# Changes to a minibinder against a pentapeptide repeat-containing protein from Chloroflexota

Target sequence: MQVMHIDWFIFNECDLRDLDLSERNLSGAHFIRVEARGAFFIKSQLQDADFSEADLRNTYFVEADLRNANFGGADLRGAIFTRADLRGARFHDCFTDEHTTWQDAKFDDDEREMSPEKDNRRHQEN

Starting binder: MEELKSFIKMLIEKSEKDGSRINPEVKRDRKTGNFNVSVRSSAGDSKDFELTAEELDELFDFVAEQ

Structure prediction before any mutation:
């Protein structure tokens, strides 16, 4: 097995819309302020990834390993976290809506106290 | 693409000797939709490559094989 010599990818501010990044090892990657609407991260390893302030609307994180990932300030409206591992993930000041899906996602108890729904002010519809 | 792979392999060899770290940085080119990939090492080596989305995906496969 090859020894990992590459620590992380830096995608900051990159346009990743609709890009398929599924089943990739992207642990520690920086996605700060990326435009990633509709991107796919299905089953990807994203431990410690930094998605702060990213546009992640309608992004697919199904079965992704997102332990300790940072979603601070990210737009997660419509994002799909079905069966993702979100233990240690942070959601301060992120945006979610009724289409953001958390079905069967894993959280620690401490992370539930930092609920992403409580950090979102988007309940103003009409 | 062959030049990018060769550069990364050279950086990996150097990393095995000096412990330097390799960080590919990706930026978009809004005019073409291609990606500029700056392959950097903590030892100061750096080189830029322009990739299509298909080539970027190939880069991910290549890195995973290392």
């Amino acid at each position: 097995m090859q020894v990992m010599h590459i620590d992380w990818f830096i995608f900051n501010e990159c346009d990743l819309r609709d890009l398929d990044l599924s089943e990739r090892n992207l642990s520690g990657a920086h996605f700060i302020r990326v435009e990633a609407r509709g991107a796919f991260f299905i089953k990807s390893q994203l431990q410690d990834a930094d998605f702060s302030e990213a546009d992640l609307r309608n992004t697919y994180f199904v079965e992704a390993d997102l332990r300790n990932a940072n979603f601070g300030g990210a737009d997660l409206r419509g994002a799909i976290f079905t069966r993702a591992d979100l233990r240690g993930a942070r959601f301060h000041d992120c945006f979610t809506d009724e289409h953001t899906t958390w079905q069967d996602a894993k959280f620690d108890d401490d992370e539930r106290e930092m609920s992403p729904e409580k950090d979102n002010r988007r309940h103003q519809e009409n | 693409m062959e030049e990018l792979k060769s550069f990364i392999k050279m950086l990996i060899e150097k990393s095995e000797k000096d412990g330097s770290r390799i960080n590919p940085e990706v930026k978009r080119d809004r005019k073409t939709g291609n990606f500029n990939v700056s392959v950097r090492s903590s030892a100061g080596d750096s080189k830029d490559f322009e990739l299509t989305a298909e080539e970027l995906d190939e880069l991910f496969d290549f890195v995973a094989e290392q």

All structures and outcomes were computed, and none was measured by experiment.

## Round 1: V to S at position 26, R to K at position 28

Together, these changes left the binder's predicted hold on the target looser than that of the starting design, the initial baseline. Binder V26, in the first strand, had hydrogen-bonded backbone to backbone with target I10 and rested against F11, while binder R28 grazed target C14 and D15. The variant could not be placed reliably. Serine may have offered too little nonpolar surface, but neither change was isolated.

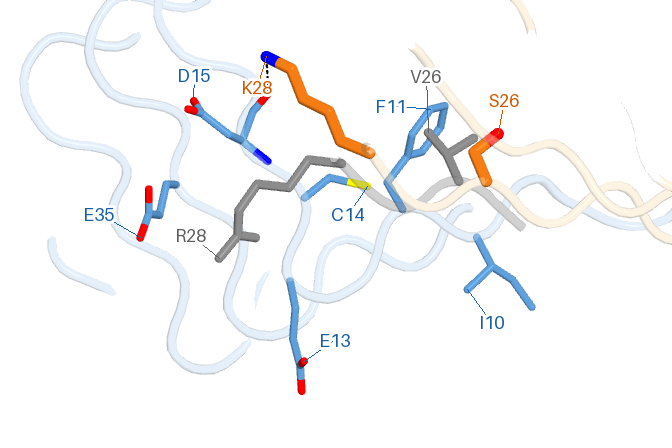
Binder V26S and R28K near target I10, F11, C14 and D15, with old side chains gray, new ones orange and target residues blue. Here and below, any dashes link polar atoms that lie close in one sampled model; the text counts only contacts that most of the models share.

## Round 2: Q to M at position 66

Put simply, Q to M at the binder's last residue was predicted to make it stick just as before. Glutamine had brushed target V3, and methionine only brushed target Q2, suggesting that neither contributed much. The baseline was retained.

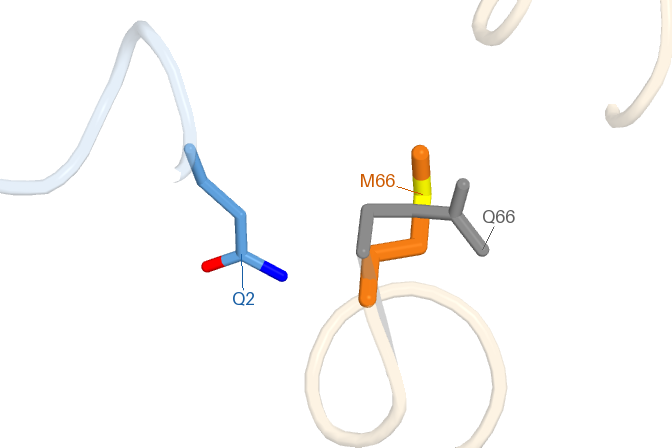
Binder Q66M near target Q2, with the old binder laid onto the new pose.

## Round 3: R to H at position 28, L to S at position 59

This pair likely made a looser binder than the baseline, according to the prediction, and was dropped. Binder R28 had been peripheral, whereas L59, in the second helix, lay against target F9. No dependable pose emerged. Losing a nonpolar partner for F9 was a plausible cause, although histidine may also have contributed.

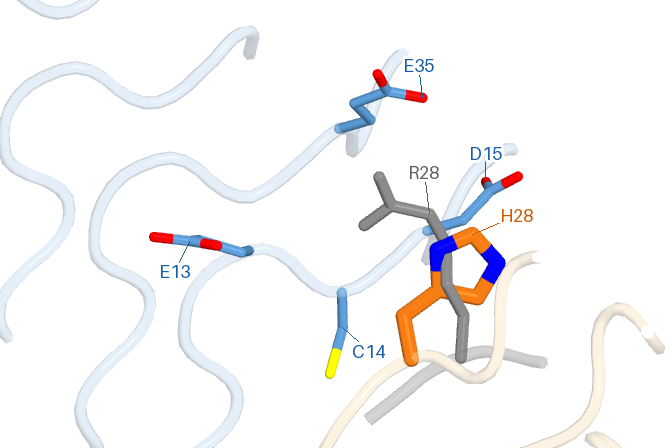
Binder R28H near target E13, C14, D15 and E35.

## Round 4: F to Y at position 60

F to Y left the modelled hold looser than the baseline's. Binder F60, in the second helix, had nestled among target F9, F11, R24 and L26. The variant's placement was uncertain, perhaps because this largely nonpolar site accommodated an added hydroxyl poorly. F60 stayed.

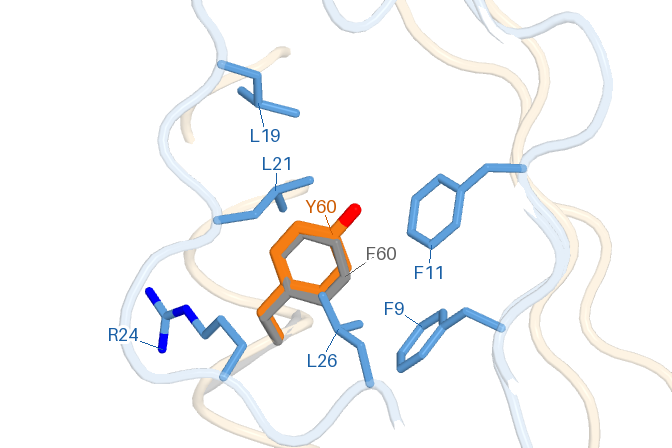
Binder F60Y near target F9, F11, R24 and L26, with the variant laid onto the earlier design's pose.

## Round 5: F to A at position 60

F to A was predicted to make the binder stick less tightly than the baseline, and was discarded. Again the pose was unreliable. A methyl group could hardly fill the space between target F9, F11, R24 and L26, so both replacements pointed to a need for bulk without polarity.

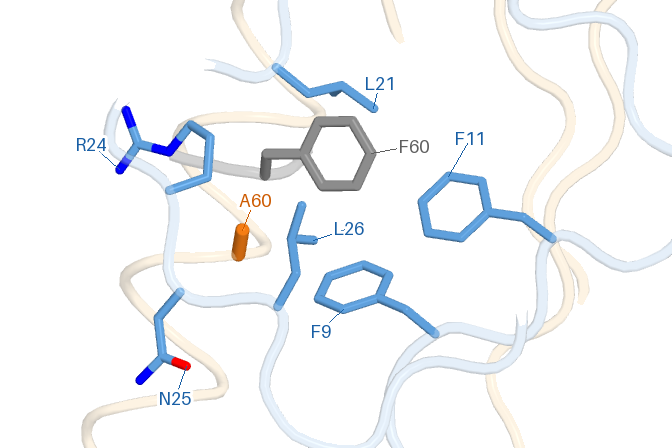
Binder F60A near target F9, F11, R24 and L26.

## Round 6: A to R at position 53

By prediction, A to R likely made a tighter binder, which became the baseline. Alanine in the binder's second helix had made no lasting contact, whereas arginine reached target L19. Its long aliphatic stem presumably covered the leucine, and its charge may have suited the flanking target D18 and D20.

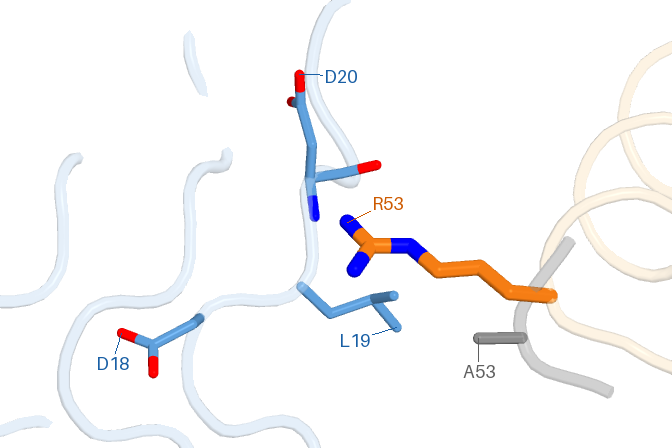
Binder A53R near target D18, L19 and D20.

## Round 7: V to E at position 26

V to E left the computed hold far looser than the baseline's, and was rejected. Binder V26 had paired with target I10 and touched F11, but the variant had no trustworthy pose. Burying a carboxylate beside an aromatic ring was probably costly.

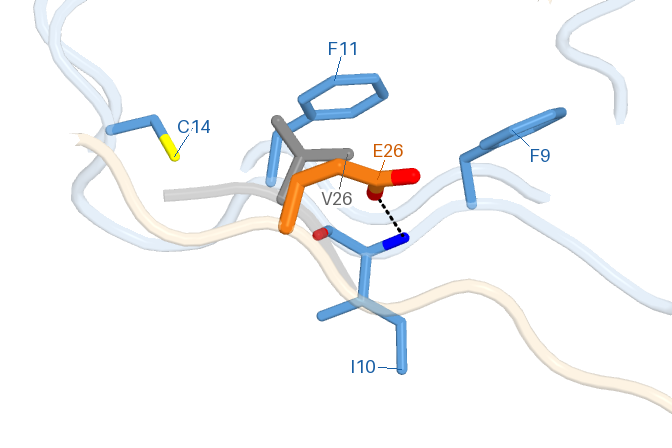
Binder V26E near target F9, I10, F11 and C14.

## Round 8: V to T at position 26

V to T was expected to make the binder stick less tightly than the baseline. Threonine preserved both the backbone bond to target I10 and the contact with F11, so the contacts did not explain the loss. As threonine resembles valine in shape, its polarity was the likely liability. V26 remained.

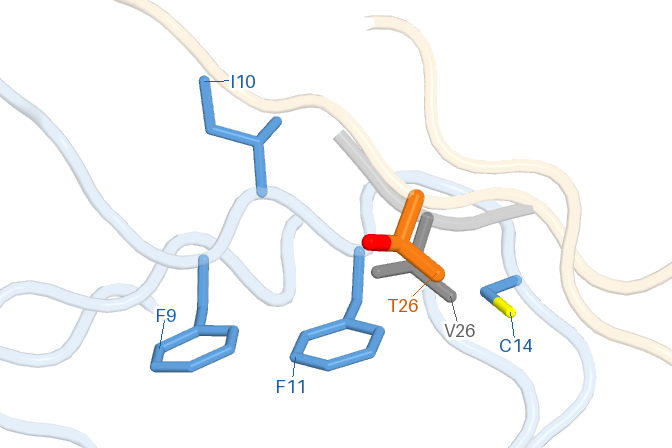
Binder V26T near target F9, I10, F11 and C14.

## Round 9: E to L at position 16, R to K at position 28

These changes likely made a looser binder than the baseline in the model, and neither was kept. In the binder's first helix, E16 had touched target H5, whereas leucine met Q2. Binder R28 had hydrogen-bonded to the backbone of target D15, whereas lysine lay against D15 and formed a salt bridge. The new ion pair thus did not ensure a net gain.

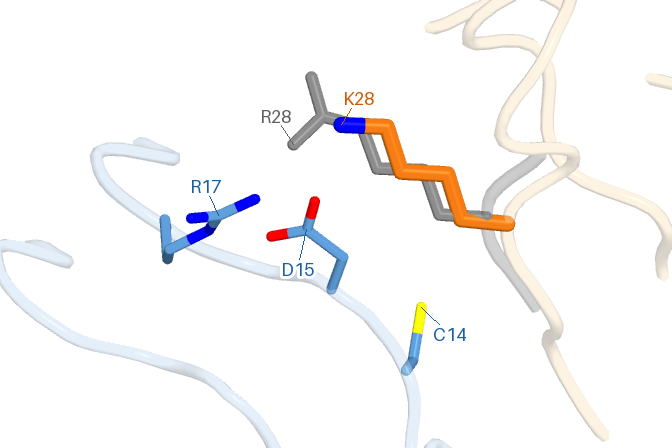
Binder R28K near target C14, D15 and R17.

## Round 10: V to F at position 26

V to F left the predicted hold looser than the baseline's, and was set aside. Phenylalanine kept the contacts with target I10 and F11 and added F9, while binder F35 reached target C14. However, binder P24 lost target F9, and binder V63 lost target I6. The ring may have been too bulky, displacing neighbouring contacts.

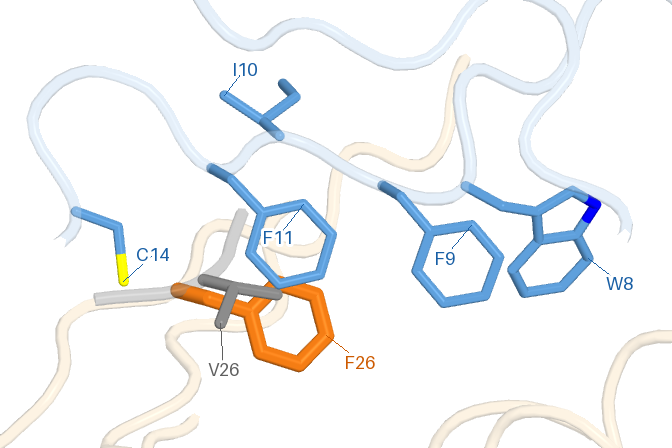
Binder V26F near target W8, F9, I10, F11 and C14.

## Round 11: I to V at position 22, L to K at position 59

Put simply, this pair was predicted to make the binder stick far less tightly than the baseline, and was abandoned. Binder I22, in the first strand, had bonded to the backbone of target H5 and D7 and leaned on H5 and I6. Binder L59 had covered target F9. The variant could not be positioned with confidence. A charge beside F9 seemed the harsher change, but the shorter valine could have shared responsibility.

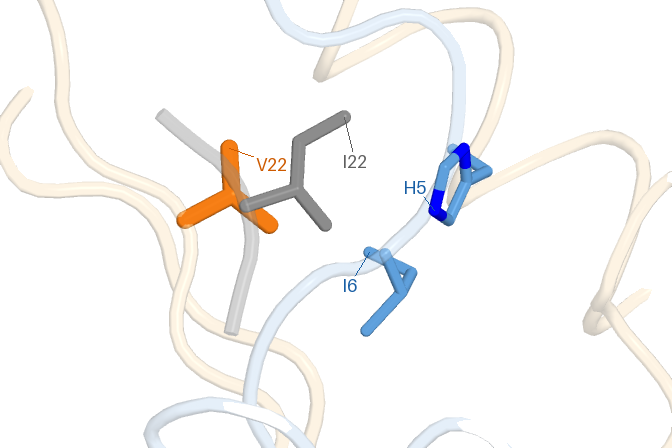
Binder I22V near target H5 and I6.

## Round 12: F to Y at position 7, P to L at position 24

Together, these changes likely made a tighter binder by prediction, and both entered the baseline. Position 7, in the binder's first helix, made no steady target contact with either residue. At position 24, leucine retained proline's backbone bond to target I10 and contact with F9, but not its contact with I6. Unlike proline, leucine has a backbone NH, which may have favored strand pairing, although neither change was tested alone.

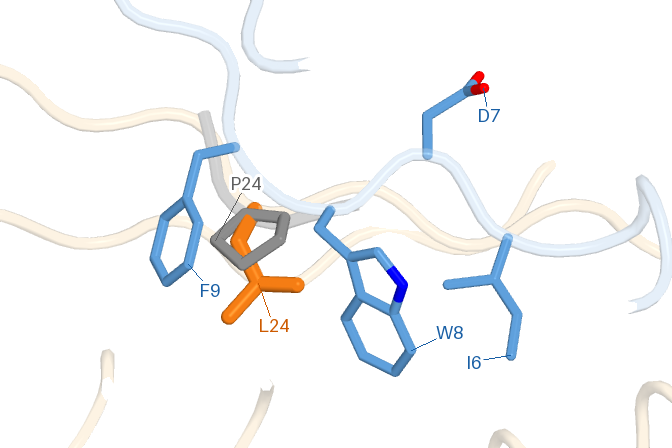
Binder P24L near target I6, D7, W8 and F9.

## Round 13: L to F at position 56

L to F left the modelled hold tighter than the baseline's, and was carried forward. Leucine in the binder's second helix had made no persistent contact, whereas phenylalanine reached target F11, which binder F60 relinquished. Binder R53 also no longer sat close to the like-charged target R24. Better aromatic packing and reduced repulsion may both have helped.

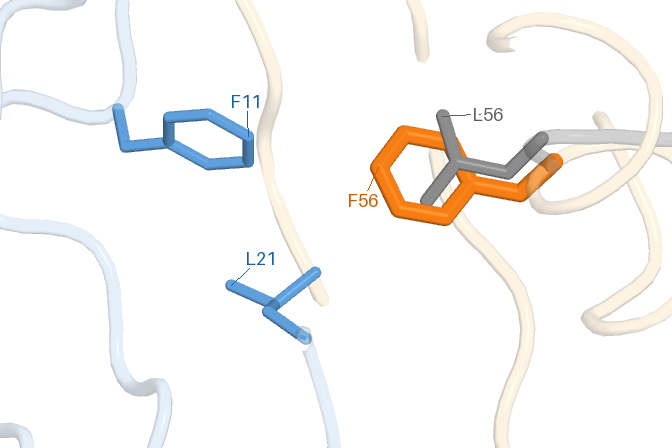
Binder L56F near target F11 and L21.

## Round 14: F to G at position 56

F to G was predicted to make the binder stick far less tightly than the baseline. Glycine lost target F11, and the return of binder F60 to that residue did not compensate. Removing the ring probably left a cavity, and glycine may also have destabilized the helix. F56 stayed.

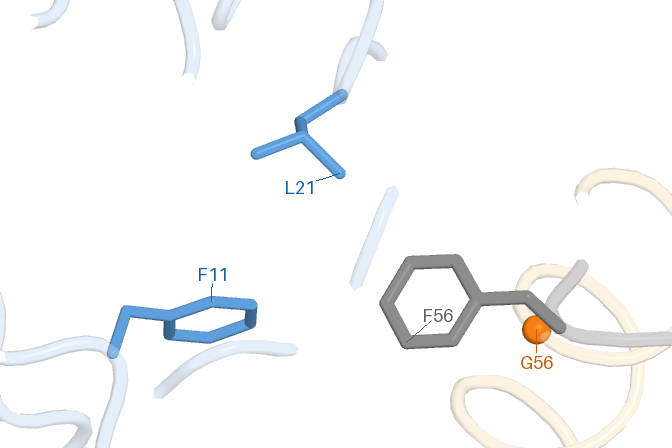
Binder F56G near target F11 and L21.

## Round 15: F to I at position 35

In the calculation, F to I likely made a looser binder than the baseline, and was not adopted. Binder F35, in the second strand, had rested on target L19, whereas isoleucine found no stable partner. Nonpolar character was apparently insufficient without the ring's reach.

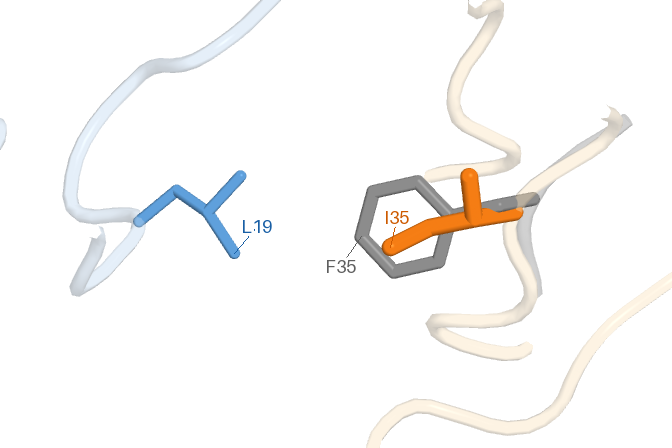
Binder F35I near target L19.

## Round 16: E to D at position 25, R to F at position 53

This pair left the computed hold looser than the baseline's, which was retained. Both acids at binder position 25 touched target I10. At binder position 53, phenylalanine kept the contact with target L19 but lacked arginine's hydrogen bond to the D20 backbone. That loss could explain the result, though aspartate also suits strands less well than glutamate.

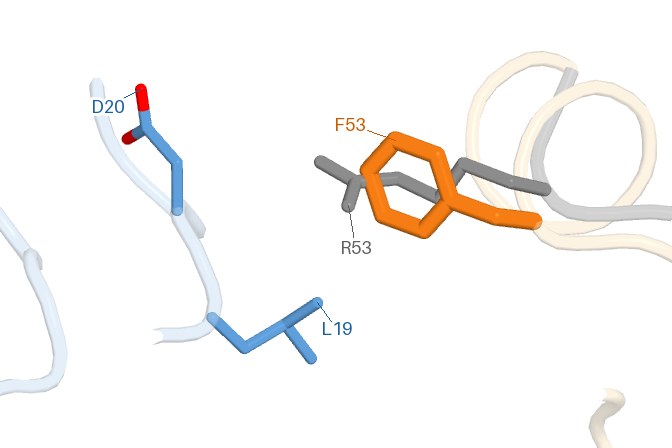
Binder R53F near target L19 and D20.

## Round 17: N to K at position 23, V to I at position 26

These changes were predicted to make the binder stick more tightly, and formed the new baseline. Binder K23 kept asparagine's contact with target I10 but not with D7. Binder I26 preserved valine's contacts and added target F9.

Elsewhere, binder L24 switched a backbone bond from target W8 to D7 and lost F9. Binder I12 gained target I6, binder R30 gained target R17, and binder F60 lost target L21. Isoleucine may have added nonpolar surface without phenylalanine's crowding, but its share could not be separated from lysine's.

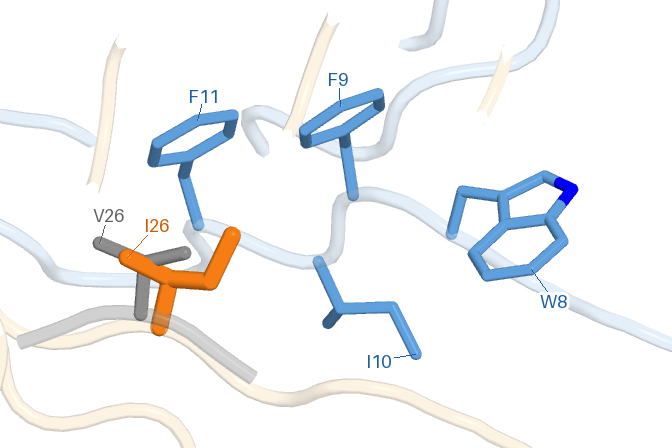
Binder V26I near target W8, F9, I10 and F11.

## Round 18: I to P at position 22

By prediction, I to P likely made a far looser binder than the baseline, and was rejected. Isoleucine's backbone bonds to target H5 and D7 and its contact with I6 gave way to a glancing touch on W8. Binder L24 shifted from target D7 back to W8 and F9, binder I12 lost target I6, and binder E25 lost target I10. Proline, lacking a backbone NH, probably disrupted the strand pairing.

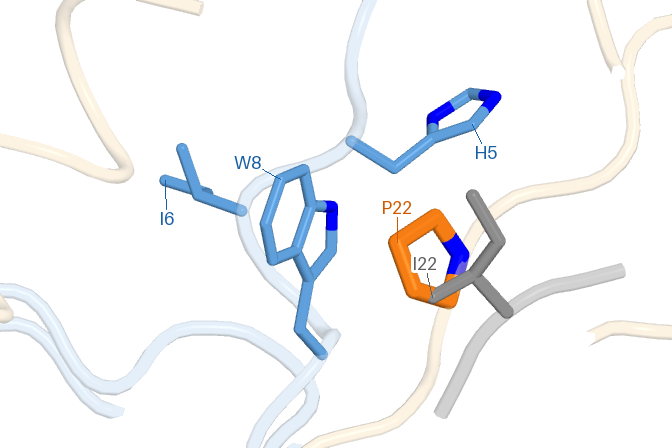
Binder I22P near target H5, I6 and W8.

## Final design

The best design was the baseline from round 17, combining the changes from rounds 6, 12, 13 and 17. It was predicted to bind far more tightly than the start, with a confidently modelled interface.

Final binder: MEELKSYIKMLIEKSEKDGSRIKLEIKRDRKTGNFNVSVRSSAGDSKDFELTREEFDELFDFVAEQ

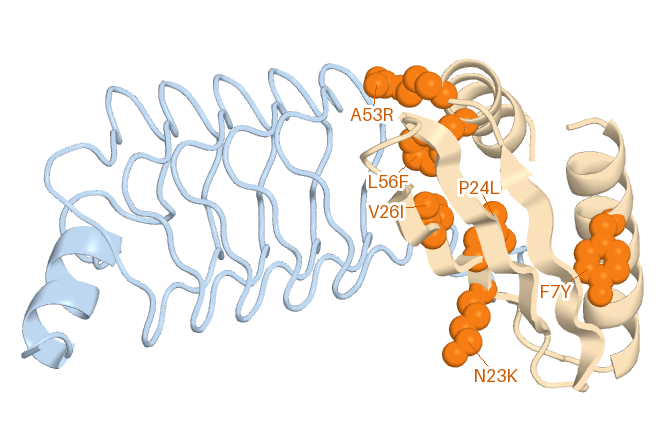
The final complex, with the target pale blue, the binder pale orange and side chains differing from the start as orange spheres.

## What the predictions favored

The predictions favored a proline-free binder strand whose backbone, at positions 22, 24 and 26, paired with target H5, D7 and I10. Around target F9 and F11, they favored nonpolar side chains of fitting size: a medium, branched residue at binder position 26, and phenylalanine at 56 and 60. Binder L59 also covered target F9, although it was replaced only alongside other changes.

At the edge, the preferred binder residues were F35 against target L19 and a long hydrogen-bond donor, R53, reaching the target D20 backbone. Binder D57 formed a salt bridge with target R24 but was never varied.

The changes to avoid were polar, charged or oversized residues at binder position 26, a hydroxyl at 60, smaller side chains at 35, 56 or 60, and proline at 22.